# Mutating a minibinder against the toxin RelE

A single tyrosine sits in a loop at this site on RelE, an addiction module toxin from the Parcubacteria group. Its neighbors are two glutamates and a helix carrying methionines, valines and a lysine.

Target sequence: MEIRNFSTDVDKFLESLEEITRSKVSKVLHMLIMVGNEIEMPYSKSLGGGLFELRISGKVPIRIIYCFHENCAILLHAFAKKTDRIAKRELDLAKRRQTAIS

Starting minibinder, 83 residues: HYSPRNQKMLNKLQDVKAEVGKAAGDAAKLKKLLKKAKAKKKEVLDQKAKNPSEEVDDNLFLVTLIIQLTKKLIKEAEAAAAQ

Co-folded model of the target and the binder:
């Protein structure tokens, strides 16, 4: 499975992370590459409508909303988790980006 | 460096991962390896509960990767056999 970022703001967010957090993100992305569509909790969760959430635990929990497209995982939106659930704003952005791919 | 206990578990997990790779296409062998990996995960979770550390978390990640990869390979082996 190949990984692609939807846009440079995803790249910039991931690059802004502290080294330890960035290393944890890289490990979960590697699992997504190896396991592909079969990736499961605790590292990935379906959000419905073809959207999925990568879950990176740690001091600053990270979430990455992604979808599958043509044997790629497209990283739509990455953010630091501030509450117990995804804010509507974050999900709405990912939904708009998903629509732009298809 | 890992502690001796966590290093021993890492070595066992690396061995299981190698066995899983060699068992590709063999659903019966992969299912046995899946049971072995699940037992190792239970051991790592017990270690985490008693002595949490980054080393234990690394082992928990590795064993979880092994389990999910093995499940994928089982599905692929069974799909190839089914007509």
């Amino acid at each position: 499975m190949e990984i692609r970022n939807f846009s440079t703001d995803v790249d910039k967010f991931l690059e802004s992370l502290e080294e330890i957090t960035r290393s944890k993100v890289s490990k979960v992305l590697h699992m997504l590459i190896m396991v592909g569509n079969e990736i499961e909790m605790p590292y990935s969760k379906s959000l419905g409508g073809g959207l999925f959430e990568l879950r990176i635990s740690g001091k600053v929990p990270i979430r990455i909303i992604y979808c599958f497209h043509e044997n790629c995982a497209i990283l739509l939106h990455a953010f630091a988790k501030k509450t117990d659930r995804i804010a509507k704003r974050e999900l709405d952005l990912a939904k708009r980006r998903q629509t732009a791919i298809s | 460096h890992y502690s001796p206990r966590n290093q021993k578990m890492l070595n066992k997990l690396q061995d299981v991962k190698a066995e899983v790779g060699k068992a590709a296409g063999d659903a019966a062998k992969l299912k046995k390896l899946l049971k072995k990996a699940k037992a190792k995960k239970k051991e790592v979770l017990d270690q985490k509960a008693k002595n949490p550390s980054e080393e234990v978390d690394d082992n928990l990640f590795l064993v979880t990767l092994i389990i999910q990869l093995t499940k994928k390979l089982i599905k692929e082996a069974e799909a190839a056999a089914a007509q």

Every structure here is predicted, and every effect on binding is computed rather than measured.

The starting binder meets the target with helix 3. Its F61 rests against target K27, V28, M31 and the tyrosine, Y43, while its T64 touches Y43 and its L65 touches M31. Binder Q68 and K72 hydrogen-bond to the target backbone, and binder D58, K71 and K75 form salt bridges with target K27, E40 and E38, respectively. Each round mutates the best design so far, and all mutations are on the binder.

Round 1. After F61→R, T64→W and Q68→R, the binder is predicted to hold the target far more loosely than the start does. These helix 3 positions originally cover the target from K27 to Y43. The variant cannot be placed reliably, so contacts cannot explain the loss. The starting design stays.

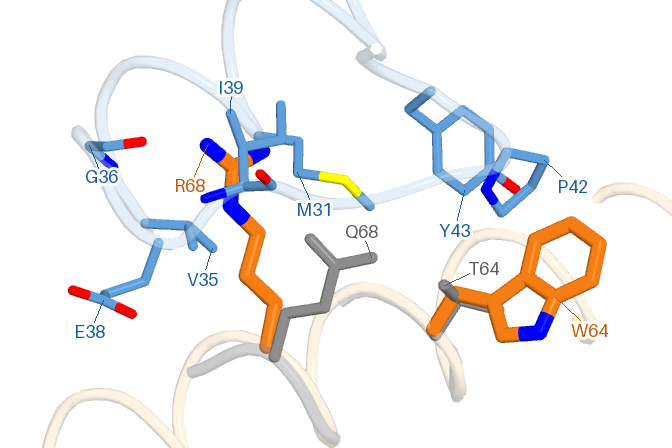
Q68→R and T64→W laid onto the earlier pose near target V35, E38 and Y43, with old side chains gray, new ones orange and target residues blue. Throughout, dashed lines are the polar contacts of just the one model drawn; the text follows the consensus of the predictions, so the two can differ.

Round 2. The T64→D mutation greatly helps predicted binding. Threonine only leans on target Y43, whereas aspartate also hydrogen-bonds to it. A carboxylate is a good partner for a tyrosine hydroxyl, which probably outweighs binder Q68 losing touch with target I39. D64 is carried forward.

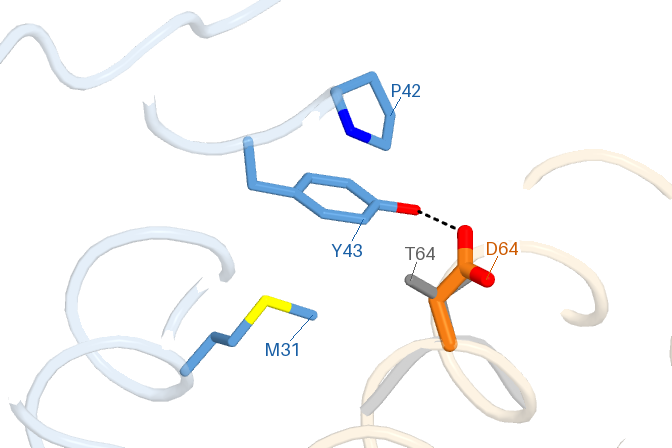
T64→D beside target M31, P42 and Y43.

Round 3. Calculations indicate that E54→N is roughly neutral toward complex formation. Neither side chain at this helix 3 position makes lasting contact with the target, so the charge seems to matter little. E54 stays.

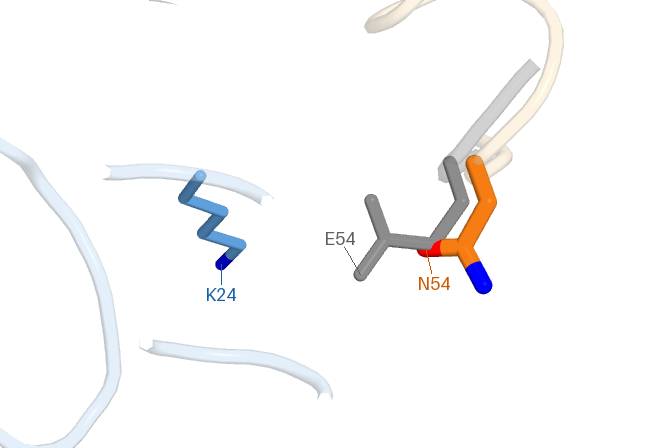
E54→N with target K24.

Round 4. Q68→M leaves modelled binding flat against the best design so far. Glutamine touches target V35 and E40 and hydrogen-bonds to the E40 backbone. Methionine gives up that bond but adds packing against M31, I39 and Y43, apparently an even trade. It is not kept.

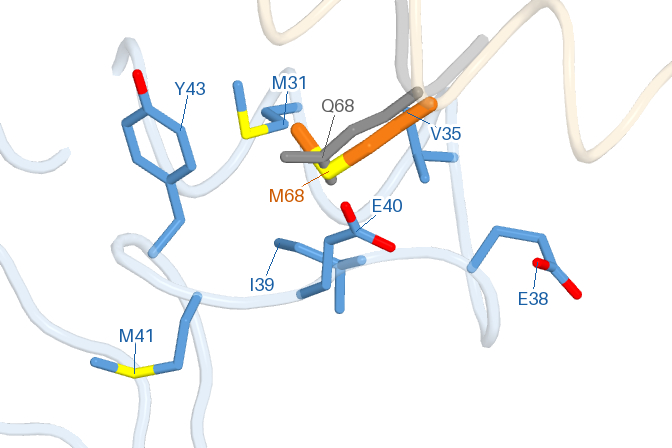
Q68→M among target M31, V35, I39, E40 and Y43.

Round 5. With L60→I, F61→S and D64→I, the expected grip is much looser. Position 60 loses a faint contact with target Y43. Serine hydrogen-bonds to Y43 but gives up the phenyl ring's broad packing, while I64 meets target P42 and Y43 without aspartate's hydrogen bond. Either larger loss could be responsible, and the set is dropped.

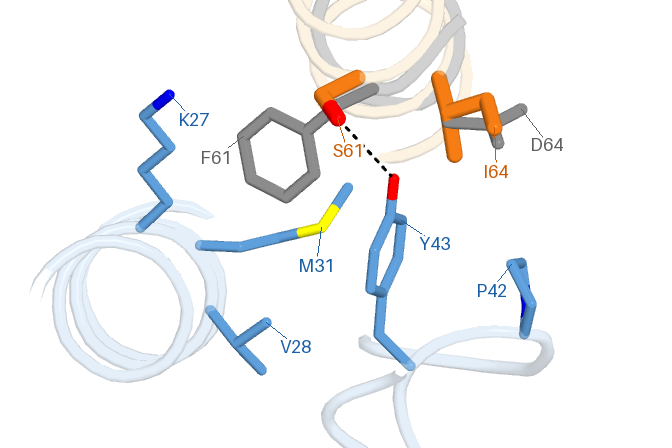
F61→S and D64→I near target K27, M31, P42 and Y43.

Round 6. Together, F61→Y, D64→K and L69→Y badly hurt predicted binding. L69 only grazes target M34 and V35 beforehand, while F61 and D64 both engage Y43. Reversing the charge at 64 is a plausible cause, but there is no trustworthy pose to check. None is retained.

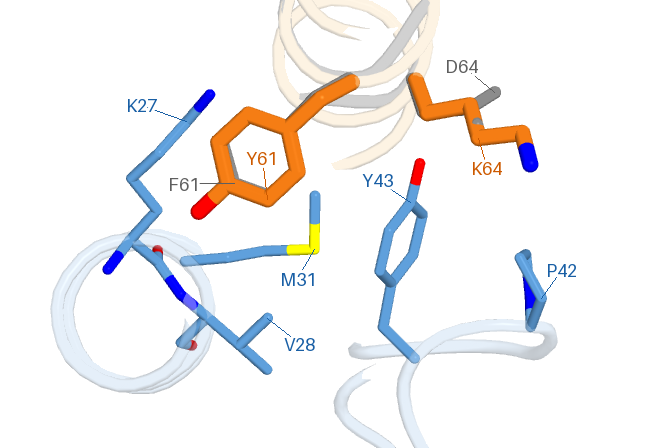
F61→Y and D64→K laid onto the earlier pose near target K27, M31 and Y43.

Round 7. By calculation, E54→W has little effect on complex formation. Even tryptophan finds no steady partner on the target from here, and glutamate again stays.

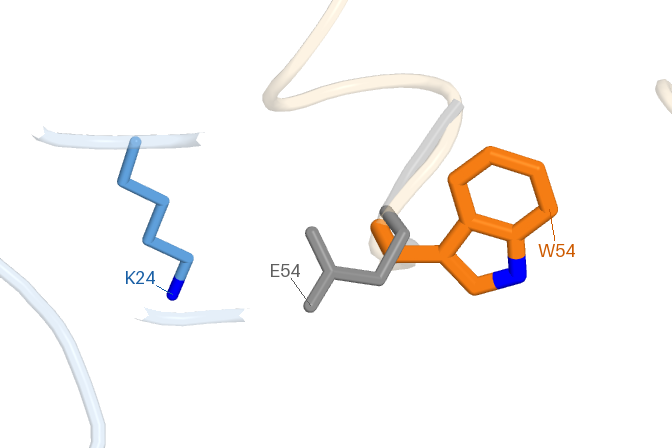
E54→W with target K24.

Round 8. D58→W, F61→W and Q68→L bring predicted binding down. W58 lies against target K27 without the salt bridge, and L68 cannot hydrogen-bond to the target's E40 backbone. W61 gains target H30 and a bond to the K27 backbone but loses V28. The added bulk may not repay the lost polar contacts, and the variant is set aside.

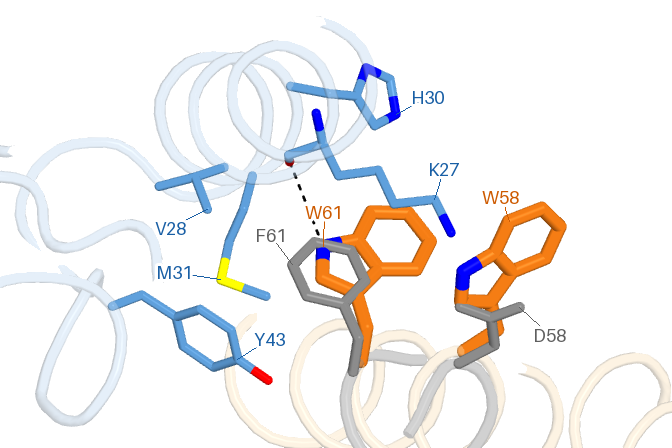
F61→W and D58→W beside target K27, H30, M31 and Y43.

Round 9. After N6→T, L13→M and I66→E, the binder is predicted to hold on more tightly. Helix 1 now joins the interface: T6 hydrogen-bonds to target S23, and the flexible, nonpolar M13 settles against K27, H30, M31 and M34. Binder M9, L10 and K17 also reach target K27, H30 and M34, respectively. Position 66, on helix 3, has no steady target contact before or after. The broader interface probably explains the gain, though no single mutation can be credited. All three are carried forward.

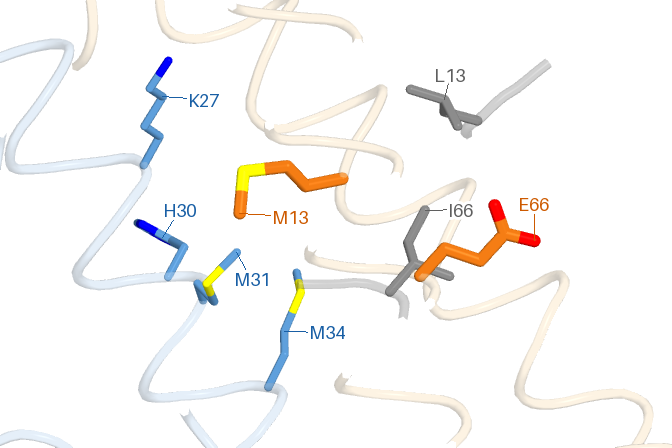
L13→M and I66→E, with the old binder laid onto the new pose, near target K27, H30, M31 and M34.

Round 10. The R5→I mutation is neutral for computed binding. Neither residue engages the target steadily from this helix 1 position, and a new contact between binder Y2 and target H30 seems to add little. R5 stays.

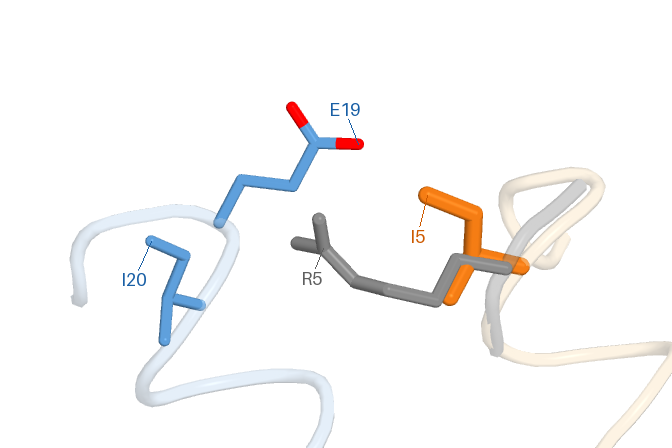
R5→I with target E19 and I20.

Round 11. Calculations show M9→H making little difference to complex formation. Histidine lies against target K27 as methionine does, suggesting that either can cover the lysine. Binder Y2 and L10 pick up target S26 and K27 without evident benefit, so M9 remains.

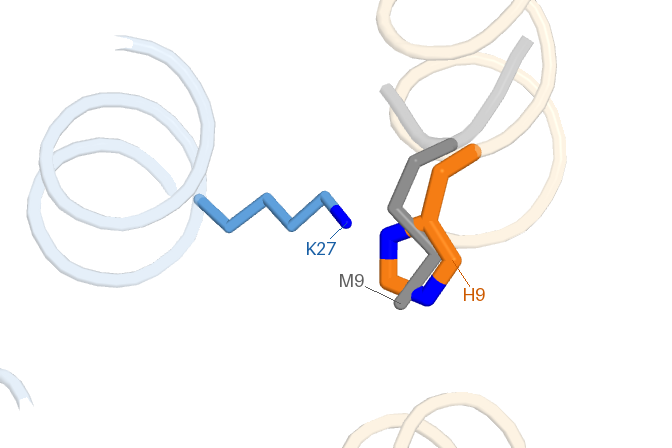
M9→H beside target K27.

Round 12. L10→A, F61→H and Q68→V send modelled binding sharply down. Alanine hardly reaches target H30, and valine loses the bond to the E40 backbone, although H61 keeps the ring's partners and bonds to the K27 backbone. Elsewhere, binder T6 and M13 lose some packing, K72 loses its backbone bond, and R5 approaches the like charge of target K27. These costs may add up, and the set is dropped.

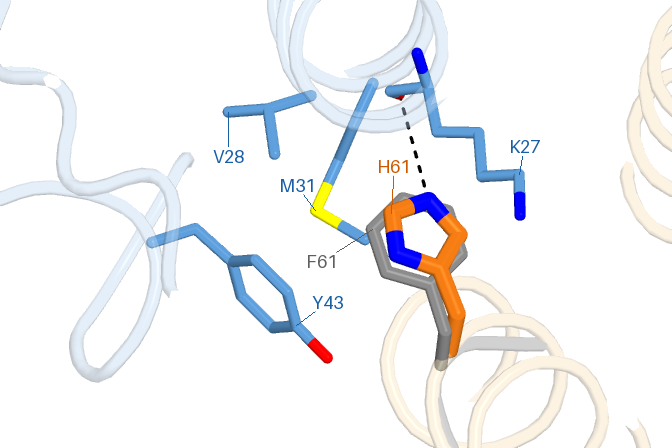
F61→H among target K27, V28, M31 and Y43.

Round 13. With R5→K, T6→E and Q68→M, the binder is expected to hold on about as tightly as the best design so far. K5 stays off the target, and E6 touches target S23 without threonine's hydrogen bond. M68 again trades a bond for packing, while binder Y2 bonds to target H30. Gains and losses appear to cancel, and nothing is kept.

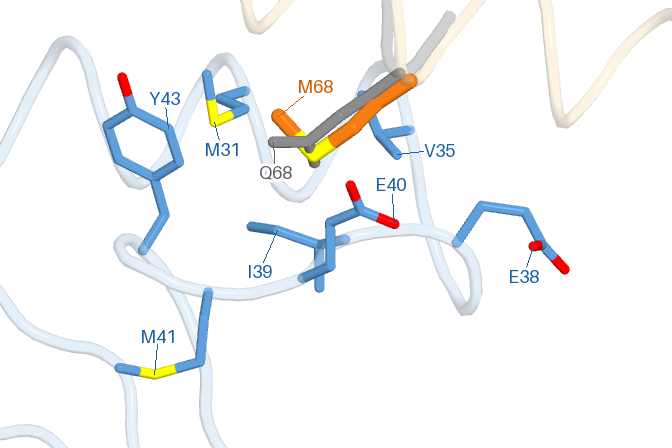
Q68→M near target M31, V35, I39, E40 and Y43.

Round 14. The combination of S3→N, T6→L and F61→Y is neutral for predicted binding. N3, in a loop, turns a faint contact with target E19 into a hydrogen bond. L6 loses its bond to target S23 but spreads onto S26 and K27. Y61 loses target M31, and binder K72 shifts its backbone bond from M34 to V35. The set is not adopted, but it suggests that tyrosine alone does not explain round 6.

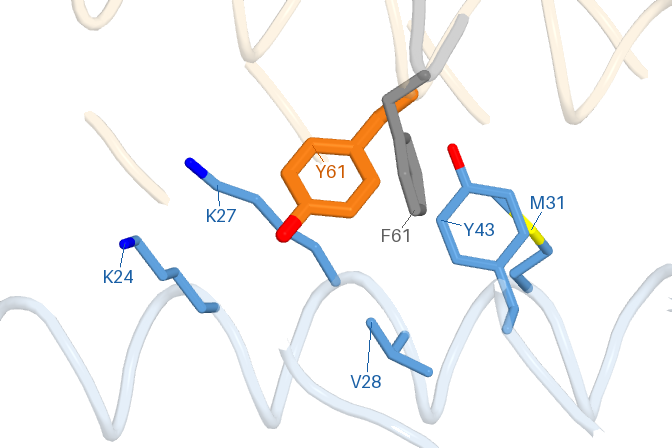
F61→Y near target K27, V28, M31 and Y43.

Round 15. Calculations rate Q14→L, L65→V and K75→H as neutral toward complex formation. On helix 1, L14 firms up a marginal contact with target M34, perhaps compensating as the shorter V65 lets go of M34 and keeps M31. H75 replaces the salt bridge to target E38 with a hydrogen bond. The design stays as it is.

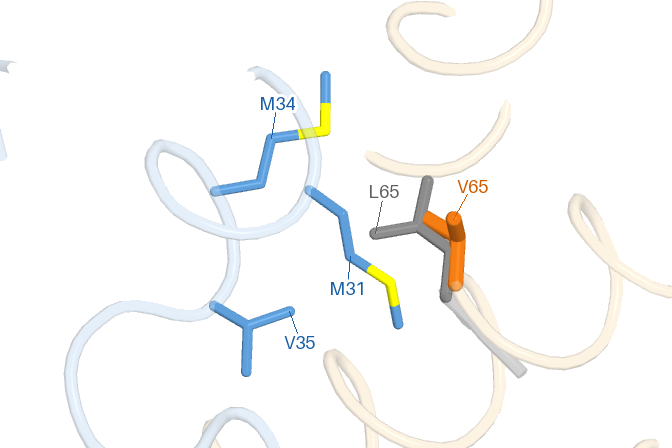
L65→V beside target M31, M34 and V35.

Round 16. L10→A, F61→V and K72→I take predicted binding down. A10 still touches target H30, but V61 only brushes M31 and Y43. I72 keeps its packing on target V35 and E38 without the bond to the M34 backbone, and binder T6, M13 and K75 each lose some packing. The thinner interface is a likely cause, and none is kept.

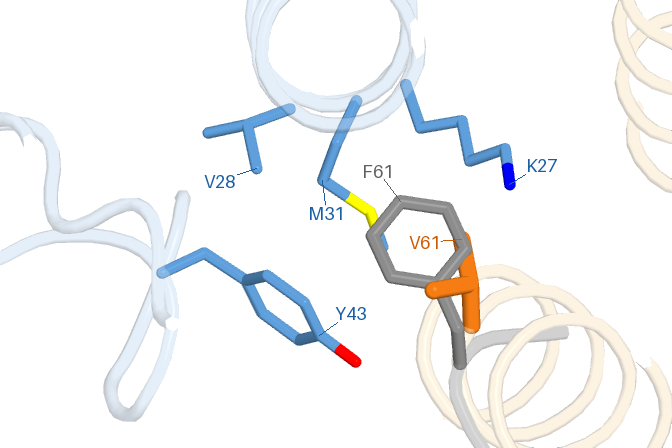
F61→V with target K27, V28, M31 and Y43.

Round 17. After K17→R, F61→V and Q68→M, the modelled grip is about unchanged. Arginine rests on target M34 as lysine does, and V61 again makes only glancing contact. Wider packing by M68, along with binder Y2 reaching target S26 and H30, may make up for the missing ring. The set is not carried forward.

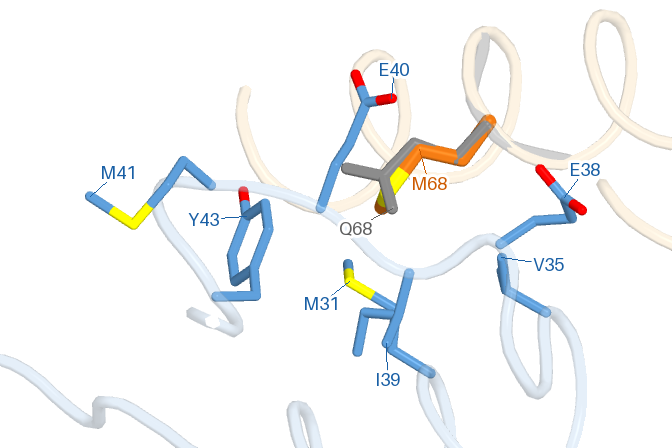
Q68→M among target M31, V35, I39, E40 and Y43.

Round 18. Together, L10→M, K17→M and D64→V greatly hurt predicted binding. M10 extends from target H30 to S26 and K27, and M17 keeps the contact with M34. V64 still touches target Y43 but cannot hydrogen-bond to it. That is the likeliest cause, though this round does not isolate it. The variant is dropped.

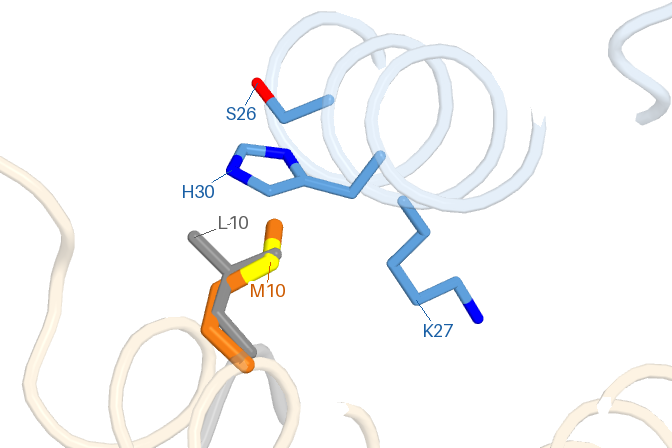
L10→M beside target S26, K27 and H30.

The best design overall carries N6→T, L13→M, T64→D and I66→E. It has a confidently modelled interface and is predicted to bind far better than the start.

Final sequence: HYSPRTQKMLNKMQDVKAEVGKAAGDAAKLKKLLKKAKAKKKEVLDQKAKNPSEEVDDNLFLVDLEIQLTKKLIKEAEAAAAQ

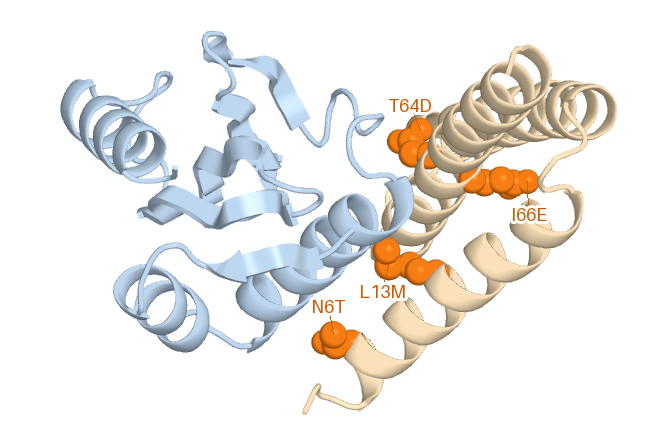
The final complex, with the target pale blue, the binder pale orange and side chains that differ from the start as orange spheres.

What the predictions favor most clearly is aspartate at binder position 64, hydrogen-bonded to target Y43. They also favor bringing helix 1 onto the target helix, with T6 at S23, methionine 13 spanning K27 to M34, and support from positions 9, 10 and 17. On helix 3, nonpolar F61 and L65 cover the area around target M31, while acidic D58 and basic K71 and K75 meet opposite charges. Q68 and K72 bond to the target backbone, although methionine does about as well at 68. Positions 5 and 54 offer little in the variants tried.

The predictions argue against replacing D64, since every combination that does so fares far worse. They also discourage changing F61 while removing nearby hydrogen bonds with no packing in return. Tyrosine and valine at 61 are each tolerated in one combination, both times with new contacts elsewhere.